Nanobody design against a Hyphomicrobiales helix-turn-helix protein

This site asks a binder to cover greasy leucine, isoleucine and phenylalanine side chains that lie among polar groups and exposed backbone. Burying the nonpolar surface is favorable, but any polar atom buried with it loses its water and needs a new hydrogen-bond partner.

The target is a helix-turn-helix protein from Hyphomicrobiales, possibly a single domain of it: MRFPDAVAEIRRSLGLTQEQFAEITGTTKRQVAEIETGKANPTVETLQRIAGLFGFSLGFVPRKSSEMQAPKM

The starting binder is a nanobody (VHH): QVQLVESGGGLVQAGGSLRLSCAASGYTSSISSMGWFRQAPGKEREGVAAMLSRSGFTLYADSVKGRFTISRDKGKNTVYLQMDSLKPEDTATYYCAALEISSSLKASYHWGQGTQVTVSS

Co-folded model of the target and the binder:
């Protein structure tokens, strides 16, 4: 599963609009929309805010864990 | 109020398996996911696996992917963590957790008491 599709699947599974998801993850509606369509490369901070909702962390150096799939970069 | 009770922890040799259970009572529609965290001594609590309530979509920490499987019963009130190919580094207290997202978009967790998993070499 591609990362943008995974973000959209998580959001829909939570029953949240893009605006609501942005609010709970500390991002913006525009950022959420751009991430879900693949038009933006989200920052590590943004990815950590999303992963952090479920208690997962994205590793820098050293890498420790990721949610369902490592970000595609 | 949601109450979570874990069971199934214990001592097991490396390469072995354990199955954790978490029974939830007071489950509400505002519970967005149920899952498992773990905390080893001297480390921060970390997410292990989660299942989103509406869809059953699963999420795993990279360190356990392919070895651990989260599942639930038909009532969605009990979640399980099947832990296979256990390693000494999996040794931790495992906590059942329920993520609640309120109508005001406030995210909070409900926690179980924890169950100890110890993997000997």
């Amino acid at each position: 599963m591609r990362f943008p599709d995974a973000v959209a699947e998580i959001r829909r599974s939570l029953g949240l609009t893009q605006e609501q998801f942005a609010e709970i993850t500390g991002t913006t509606k525009r950022q959420v929309a751009e991430i879900e369509t693949g038009k933006a490369n989200p920052t590590v901070e943004t990815l950590q805010r999303i992963a952090g909702l479920f208690g997962f962390s994205l590793g820098f150096v050293p890498r420790k864990s990721s949610e369902m799939q490592a970000p595609k970069m | 109020q949601v109450q979570l009770v874990e069971s199934g922890g214990g001592l097991v040799q490396a390469g072995g398996s354990l199955r954790l259970s978490c029974a939830a009572s007071g489950y509400t529609s505002s519970i967005s996911s149920m899952g498992w965290f773990r905390q080893a001594p001297g480390k921060e609590r970390e997410g292990v696996a989660a299942m989103l309530s509406r869809s059953g979509f699963t999420l795993y920490a990279d360190s356990v992917k392919g070895r651990f499987t989260i599942s639930r019963d038909k009532g969605k009130n009990t979640v399980y963590l099947q832990m296979d190919s256990l390693k000494p580094e999996d040794t931790a207290t495992y906590y059942c957790a329920a993520l609640e997202i309120s109508s005001s978009l406030k995210a909070s967790y409900h926690w179980g008491q924890g169950t100890q998993v110890t993997v000997s070499s």

All structures and binding effects here come from computation, not experiment. Residues are numbered sequentially along each chain, without an antibody numbering scheme.

At the start, the binder's CDR2 lies over target I10, S13 and F54, while its CDR3 reaches target L14, Q20, E23, I24 and L53. The binder's framework meets the target loop at G55 and F56.

Candidate 1. The replacements are L52V and L59Y in CDR2 and L105N in CDR3. Binder L52 touches target I10, S13 and F54, binder L59 sits against target I10, F54 and F56, and binder L105 lies along target Q20 and E23. Predicted affinity decreases sharply, and the complex cannot be modelled reliably. Shortening one leucine and enlarging another may spoil the fit around target I10 and F54, though no single replacement can be blamed.

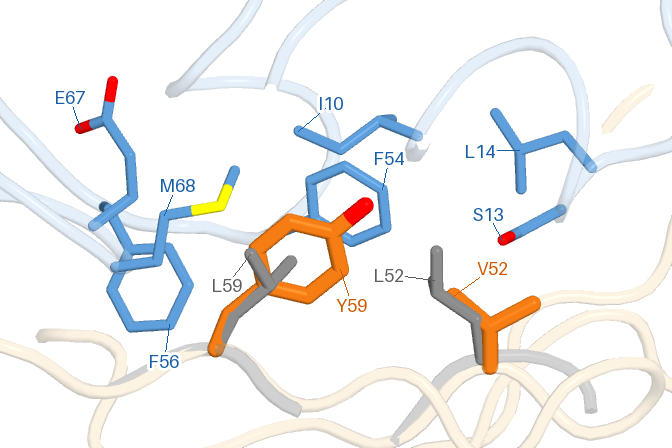
Binder L59Y and L52V overlaid on the earlier pose near target I10, F54 and F56, with old side chains gray, new ones orange and target residues blue. Here and below, any dashes link polar atoms that lie close in one sampled model; the text goes by what most predictions agree on, which may be fewer bonds.

Candidate 2. S32A in CDR1 comes with Y109K in CDR3. Binder S32 only grazes target L14, whereas binder Y109 hydrogen-bonds to the backbone of target L53. The result is a large decrease in predicted affinity, with no dependable binding geometry. Losing the tyrosine's bond is a plausible cause, but the two replacements are not separated.

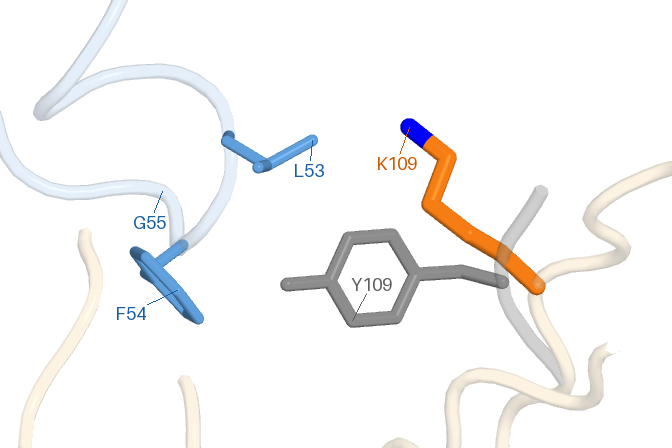
Binder Y109K overlaid on the earlier pose beside target L53, F54 and G55.

Candidate 3. Y109L is made alone, exchanging the binder's partner for the target L53 backbone for an aliphatic side chain. Predicted affinity decreases steeply, and the binder finds no settled position. Leucine cannot form a side-chain hydrogen bond, so hydrophobic bulk alone appears insufficient here.

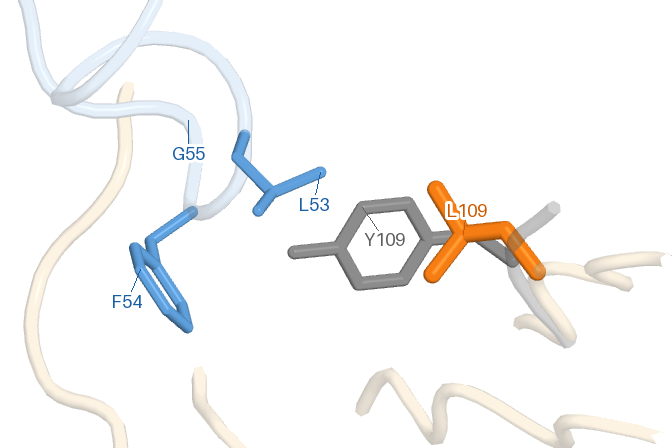
Binder Y109L overlaid on the earlier pose beside target L53, F54 and G55.

Candidate 4. This pairs F57Y in CDR2 with Y109I. Binder F57 rests against target M1, E9 and I10, and binder Y109 bonds to the target L53 backbone. A large decrease in predicted affinity follows, leaving no trustworthy contacts to inspect. Isoleucine probably shares leucine's shortcoming at 109, which obscures any effect of the added hydroxyl at 57.

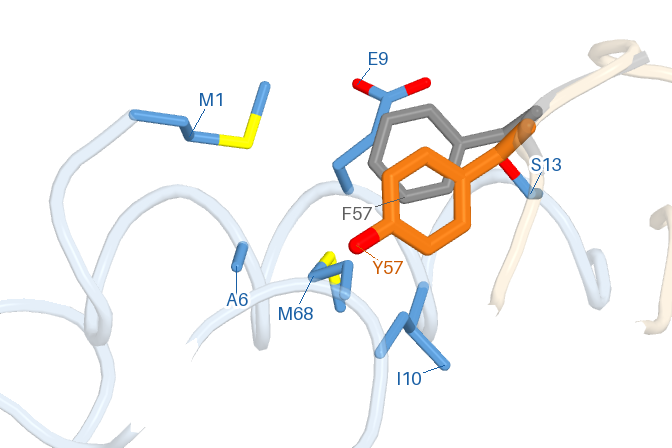
Binder F57Y overlaid on the earlier pose near target M1, A6, E9 and I10.

Candidate 5. S32N and S33W in CDR1 accompany F57R. The binder's two serines brush target L14 and F54 respectively, and its F57 covers target M1, E9 and I10. Predicted affinity decreases greatly, and the placement is uncertain. Tryptophan may be too large for the space at 33, or arginine may be a poor neighbor for target I10 despite the nearby acidic E9.

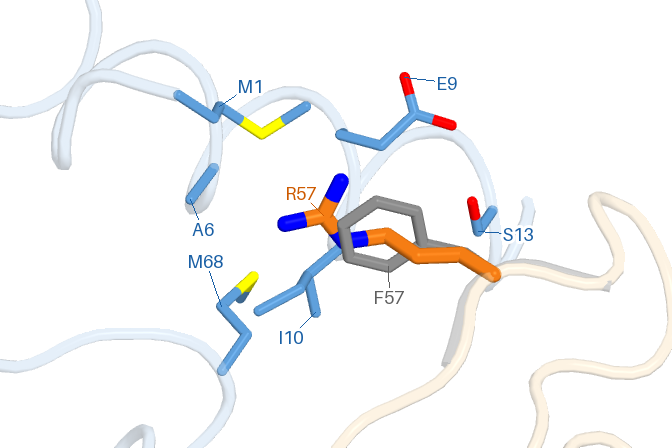
Binder F57R overlaid on the earlier pose near target M1, E9, I10 and S13.

Candidate 6. The sole replacement is L99N in CDR3, where the binder's leucine contacts target L53 and F54. No reliable complex emerges, and predicted affinity decreases by a wide margin. Asparagine is close to leucine in size, so the likely problem is a polar amide placed among nonpolar side chains.

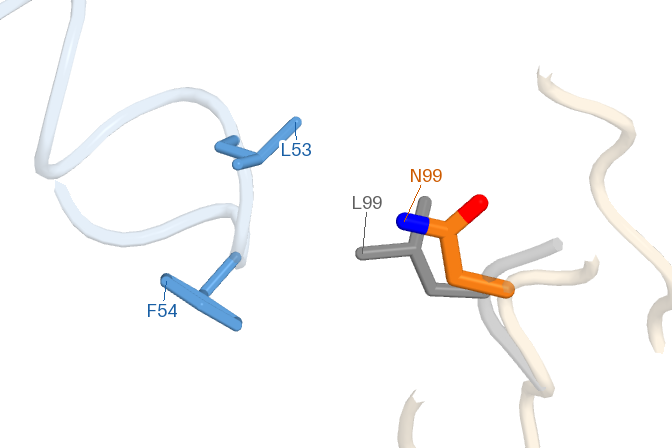
Binder L99N overlaid on the earlier pose next to target L53 and F54.

Candidate 7. Y109G removes the whole binder side chain that reaches the backbone of target L53. Predicted affinity decreases heavily, without a well-defined binding mode. Glycine, leucine, isoleucine and lysine all lack tyrosine's rigid ring tipped with a hydroxyl, which suggests that the ring, the bond or both matter.

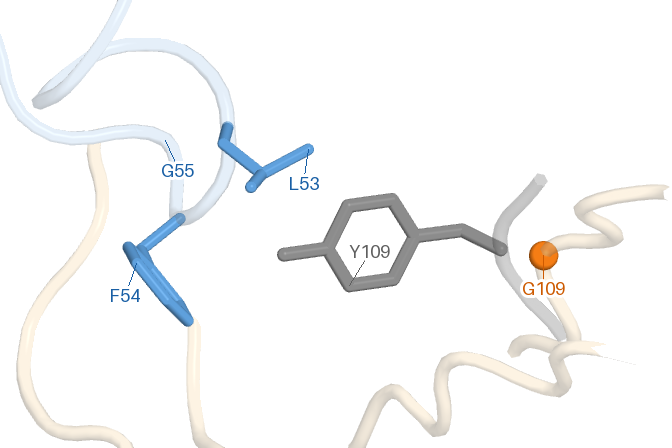
Binder Y109G overlaid on the earlier pose beside target L53, F54 and G55.

Candidate 8. F57H, L105G and Y109L are combined. The original binder residues meet target M1, E9 and I10, target Q20 and E23, and the target L53 backbone, respectively. The decrease in predicted affinity is large, and the model cannot place the binder securely. Y109L does this by itself, so little is learned about the other two replacements.

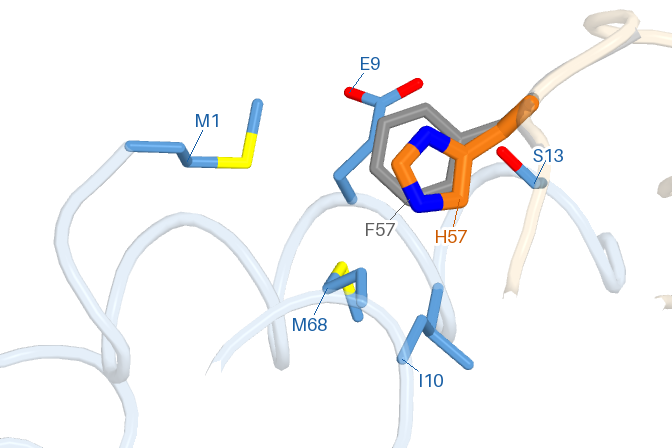
Binder F57H overlaid on the earlier pose near target M1, E9, I10 and S13.

Candidate 9. L59Y and L99N change binder leucines that both touch target F54, the first also meeting target I10 and F56 and the second target L53. Predicted affinity decreases sharply, with no credible arrangement of the two chains. L99N is enough to account for this, and tyrosine at 59 evidently does not compensate. The starting sequence remains the best design so far.

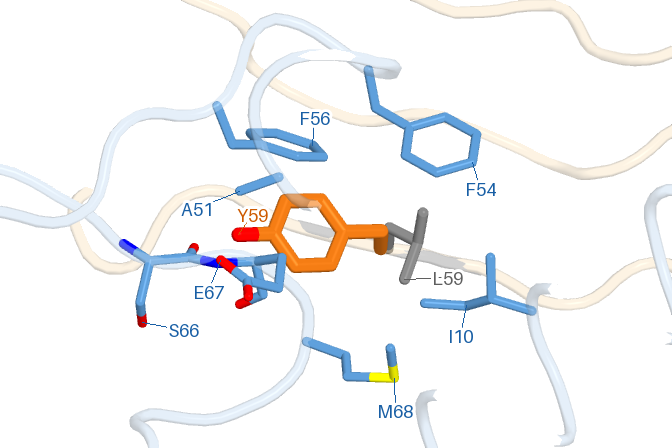
Binder L59Y overlaid on the earlier pose near target I10, F54 and F56.

Candidate 10. R54L and S55T are neighbors in CDR2. Binder R54 lies against target S13 and G15, and binder S55 hydrogen-bonds to target S13. Predicted affinity increases, making this the best design so far. Binder L54 touches target S13, while binder T55 keeps the hydrogen bond and adds close contact with the same serine. Elsewhere, target F54 gains contact with binder F37 and loses it with binder L99. Threonine's extra methyl may tighten the fit, and removing an arginine near target R12 may ease repulsion, but their shares are unknown.

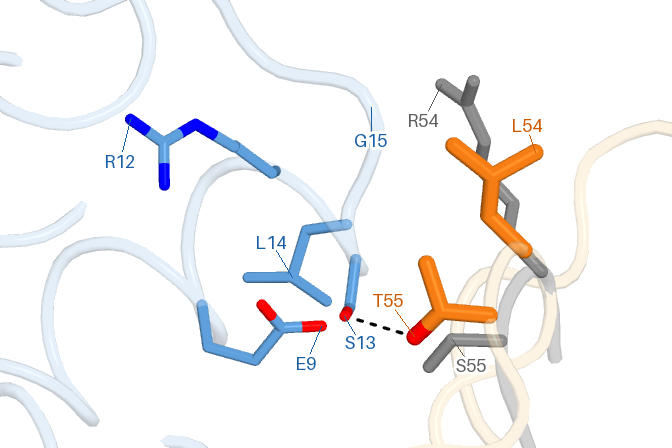
Binder R54L and S55T beside target R12, S13, L14 and G15.

Candidate 11. Building on candidate 10, A107I enlarges a CDR3 alanine that now only skims target L53. Predicted affinity increases, and the replacement is carried forward. Binder I107 reaches target I24, which binder I101 no longer touches, and binder A50 comes into contact with target F54. The branched side chain probably fills nonpolar space that alanine leaves open.

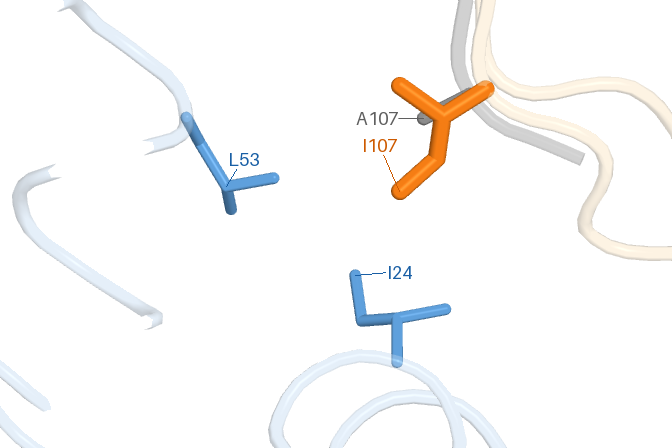
Binder A107I with target I24 and L53.

Candidate 12. S32V, L54Q and L105N are added to candidate 11. Binder S32 lightly touches target S13 and L14. Binder L54 contacts target S13 and shares a backbone-to-backbone hydrogen bond with it, and binder L105 lies over target Q20, E23 and I24. With an increase in predicted affinity, this becomes the best design so far. Binder V32 settles against target L14, and binder Q54 keeps the backbone bond while extending to target G15. Binder N105 retains the leucine's contacts and adds hydrogen bonds to target Q20 and E23. Binder F57 loses target I10, and binder I101 loses target L14. Matching valine to a leucine and an amide to polar partners plausibly helps, though none of the three is isolated. The result also suggests that candidate 1's trouble lies in its CDR2 replacements, since it too carries L105N.

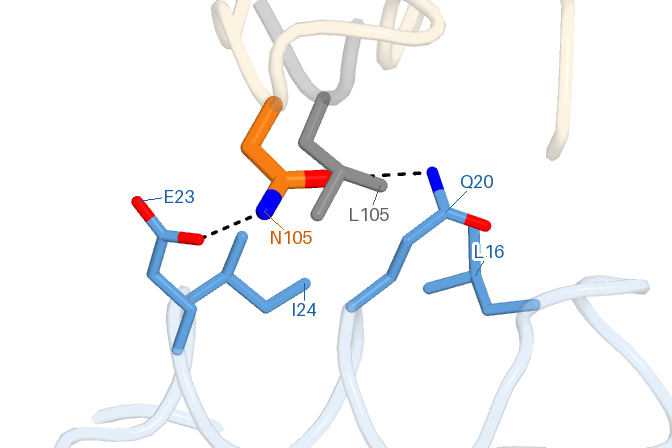
Binder L105N among target L16, Q20, E23 and I24.

Candidate 13. T55I and L59P are made in candidate 12. Binder T55 hydrogen-bonds to target S13, and binder L59 now contacts target F3, I10, F54 and F56. Predicted affinity decreases steeply, and no reliable interface remains. Isoleucine lacks the bonding hydroxyl, while proline gives up nonpolar reach and may distort the strand. Either could be responsible.

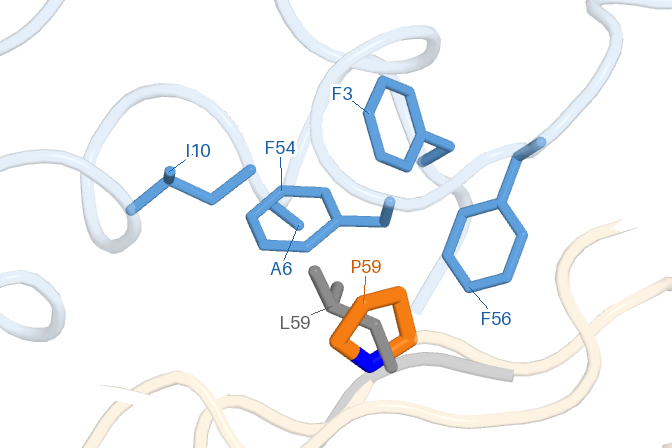
Binder L59P overlaid on the earlier pose near target F3, I10, F54 and F56.

Candidate 14. Also starting from candidate 12, T55L and F57H replace the binder threonine bonded to target S13 and the binder ring now lying against target A6 and E9. There is a large decrease in predicted affinity, and the binder's position is unresolved. As with T55I, the side-chain bond to target S13 cannot form, although the more polar histidine may contribute too.

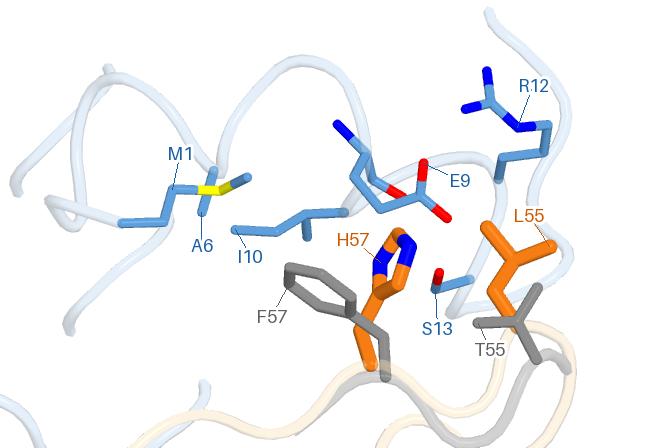
Binder F57H and T55L overlaid on the earlier pose near target A6, E9 and S13.

Candidate 15. A50R in CDR2 joins I107L. In the best design so far, binder A50 sits against target F54 and binder I107 against target I24. Predicted affinity decreases greatly, and the modelled contacts cannot be trusted. A long, charged arginine is unlikely to fit where a methyl meets an aromatic ring, but the altered branching at 107 is not cleared of blame.

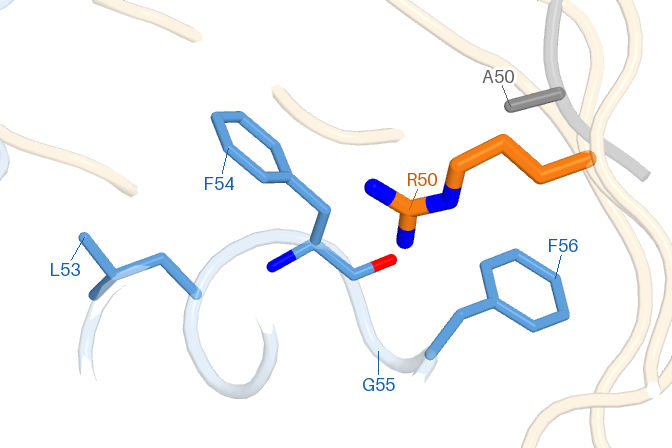
Binder A50R near target L53, F54, G55 and F56.

Candidate 16. S33R and S53D put charges in place of two binder serines, the first in slight contact with target L14 and F54 and the second with target S13. Predicted affinity decreases by a large amount, with no convincing bound structure. The serines' faint contacts do not explain this, though crowding or buried charge might.

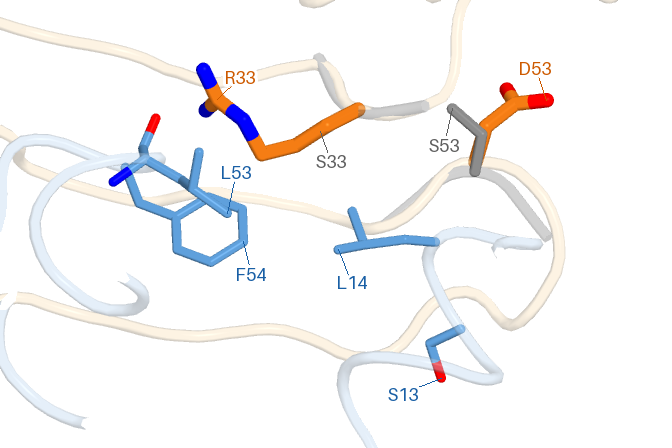
Binder S33R and S53D overlaid on the earlier pose near target S13, L14, L53 and F54.

Candidate 12 is the best design overall, with a confidently modelled interface and a large increase in predicted affinity over the start. It carries S32V, R54Q (by way of leucine), S55T, L105N and A107I.

Its sequence is: QVQLVESGGGLVQAGGSLRLSCAASGYTSSIVSMGWFRQAPGKEREGVAAMLSQTGFTLYADSVKGRFTISRDKGKNTVYLQMDSLKPEDTATYYCAALEISSSNKISYHWGQGTQVTVSS

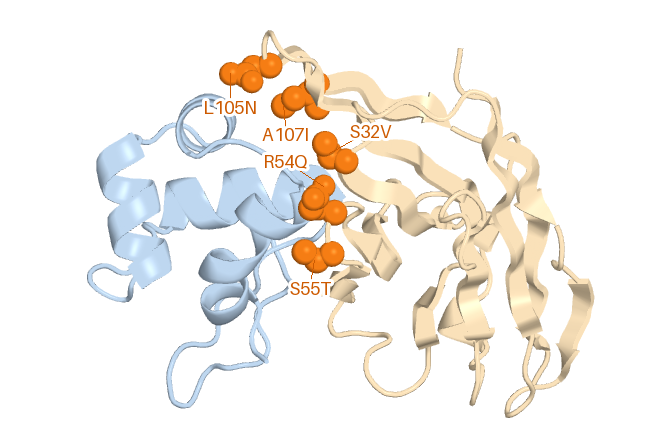
The final complex, with the target pale blue, the binder pale orange and side chains that differ from the start as orange spheres.

The predictions favor a nonpolar cover for target I10, F54 and F56, supplied by binder L52, L59, F37, A50 and A61. They also favor aliphatic side chains around target L14, L16 and I24, supplied by binder V32, I101 and I107. Of these, only isoleucine at 107 shows a predicted gain on its own.

The favored polar contacts are specific. Binder Y109 bonds to the target L53 backbone, and every candidate without it fares far worse. A small hydroxyl side chain at binder 55 and the backbone of binder 54 hold target S13, an amide at binder 105 pairs with target Q20 and E23, and the backbone of binder G47 meets that of target G55.

The predictions argue most directly against removing the binder's Y109 or making its L99 polar, although L99 is not among the final design's main contacts. With less certainty, because these replacements come only in combinations, they disfavor losing the hydroxyl at binder 55, altering binder L52, F57 or L59, and putting bulk or charge at binder 33, 50 or 53.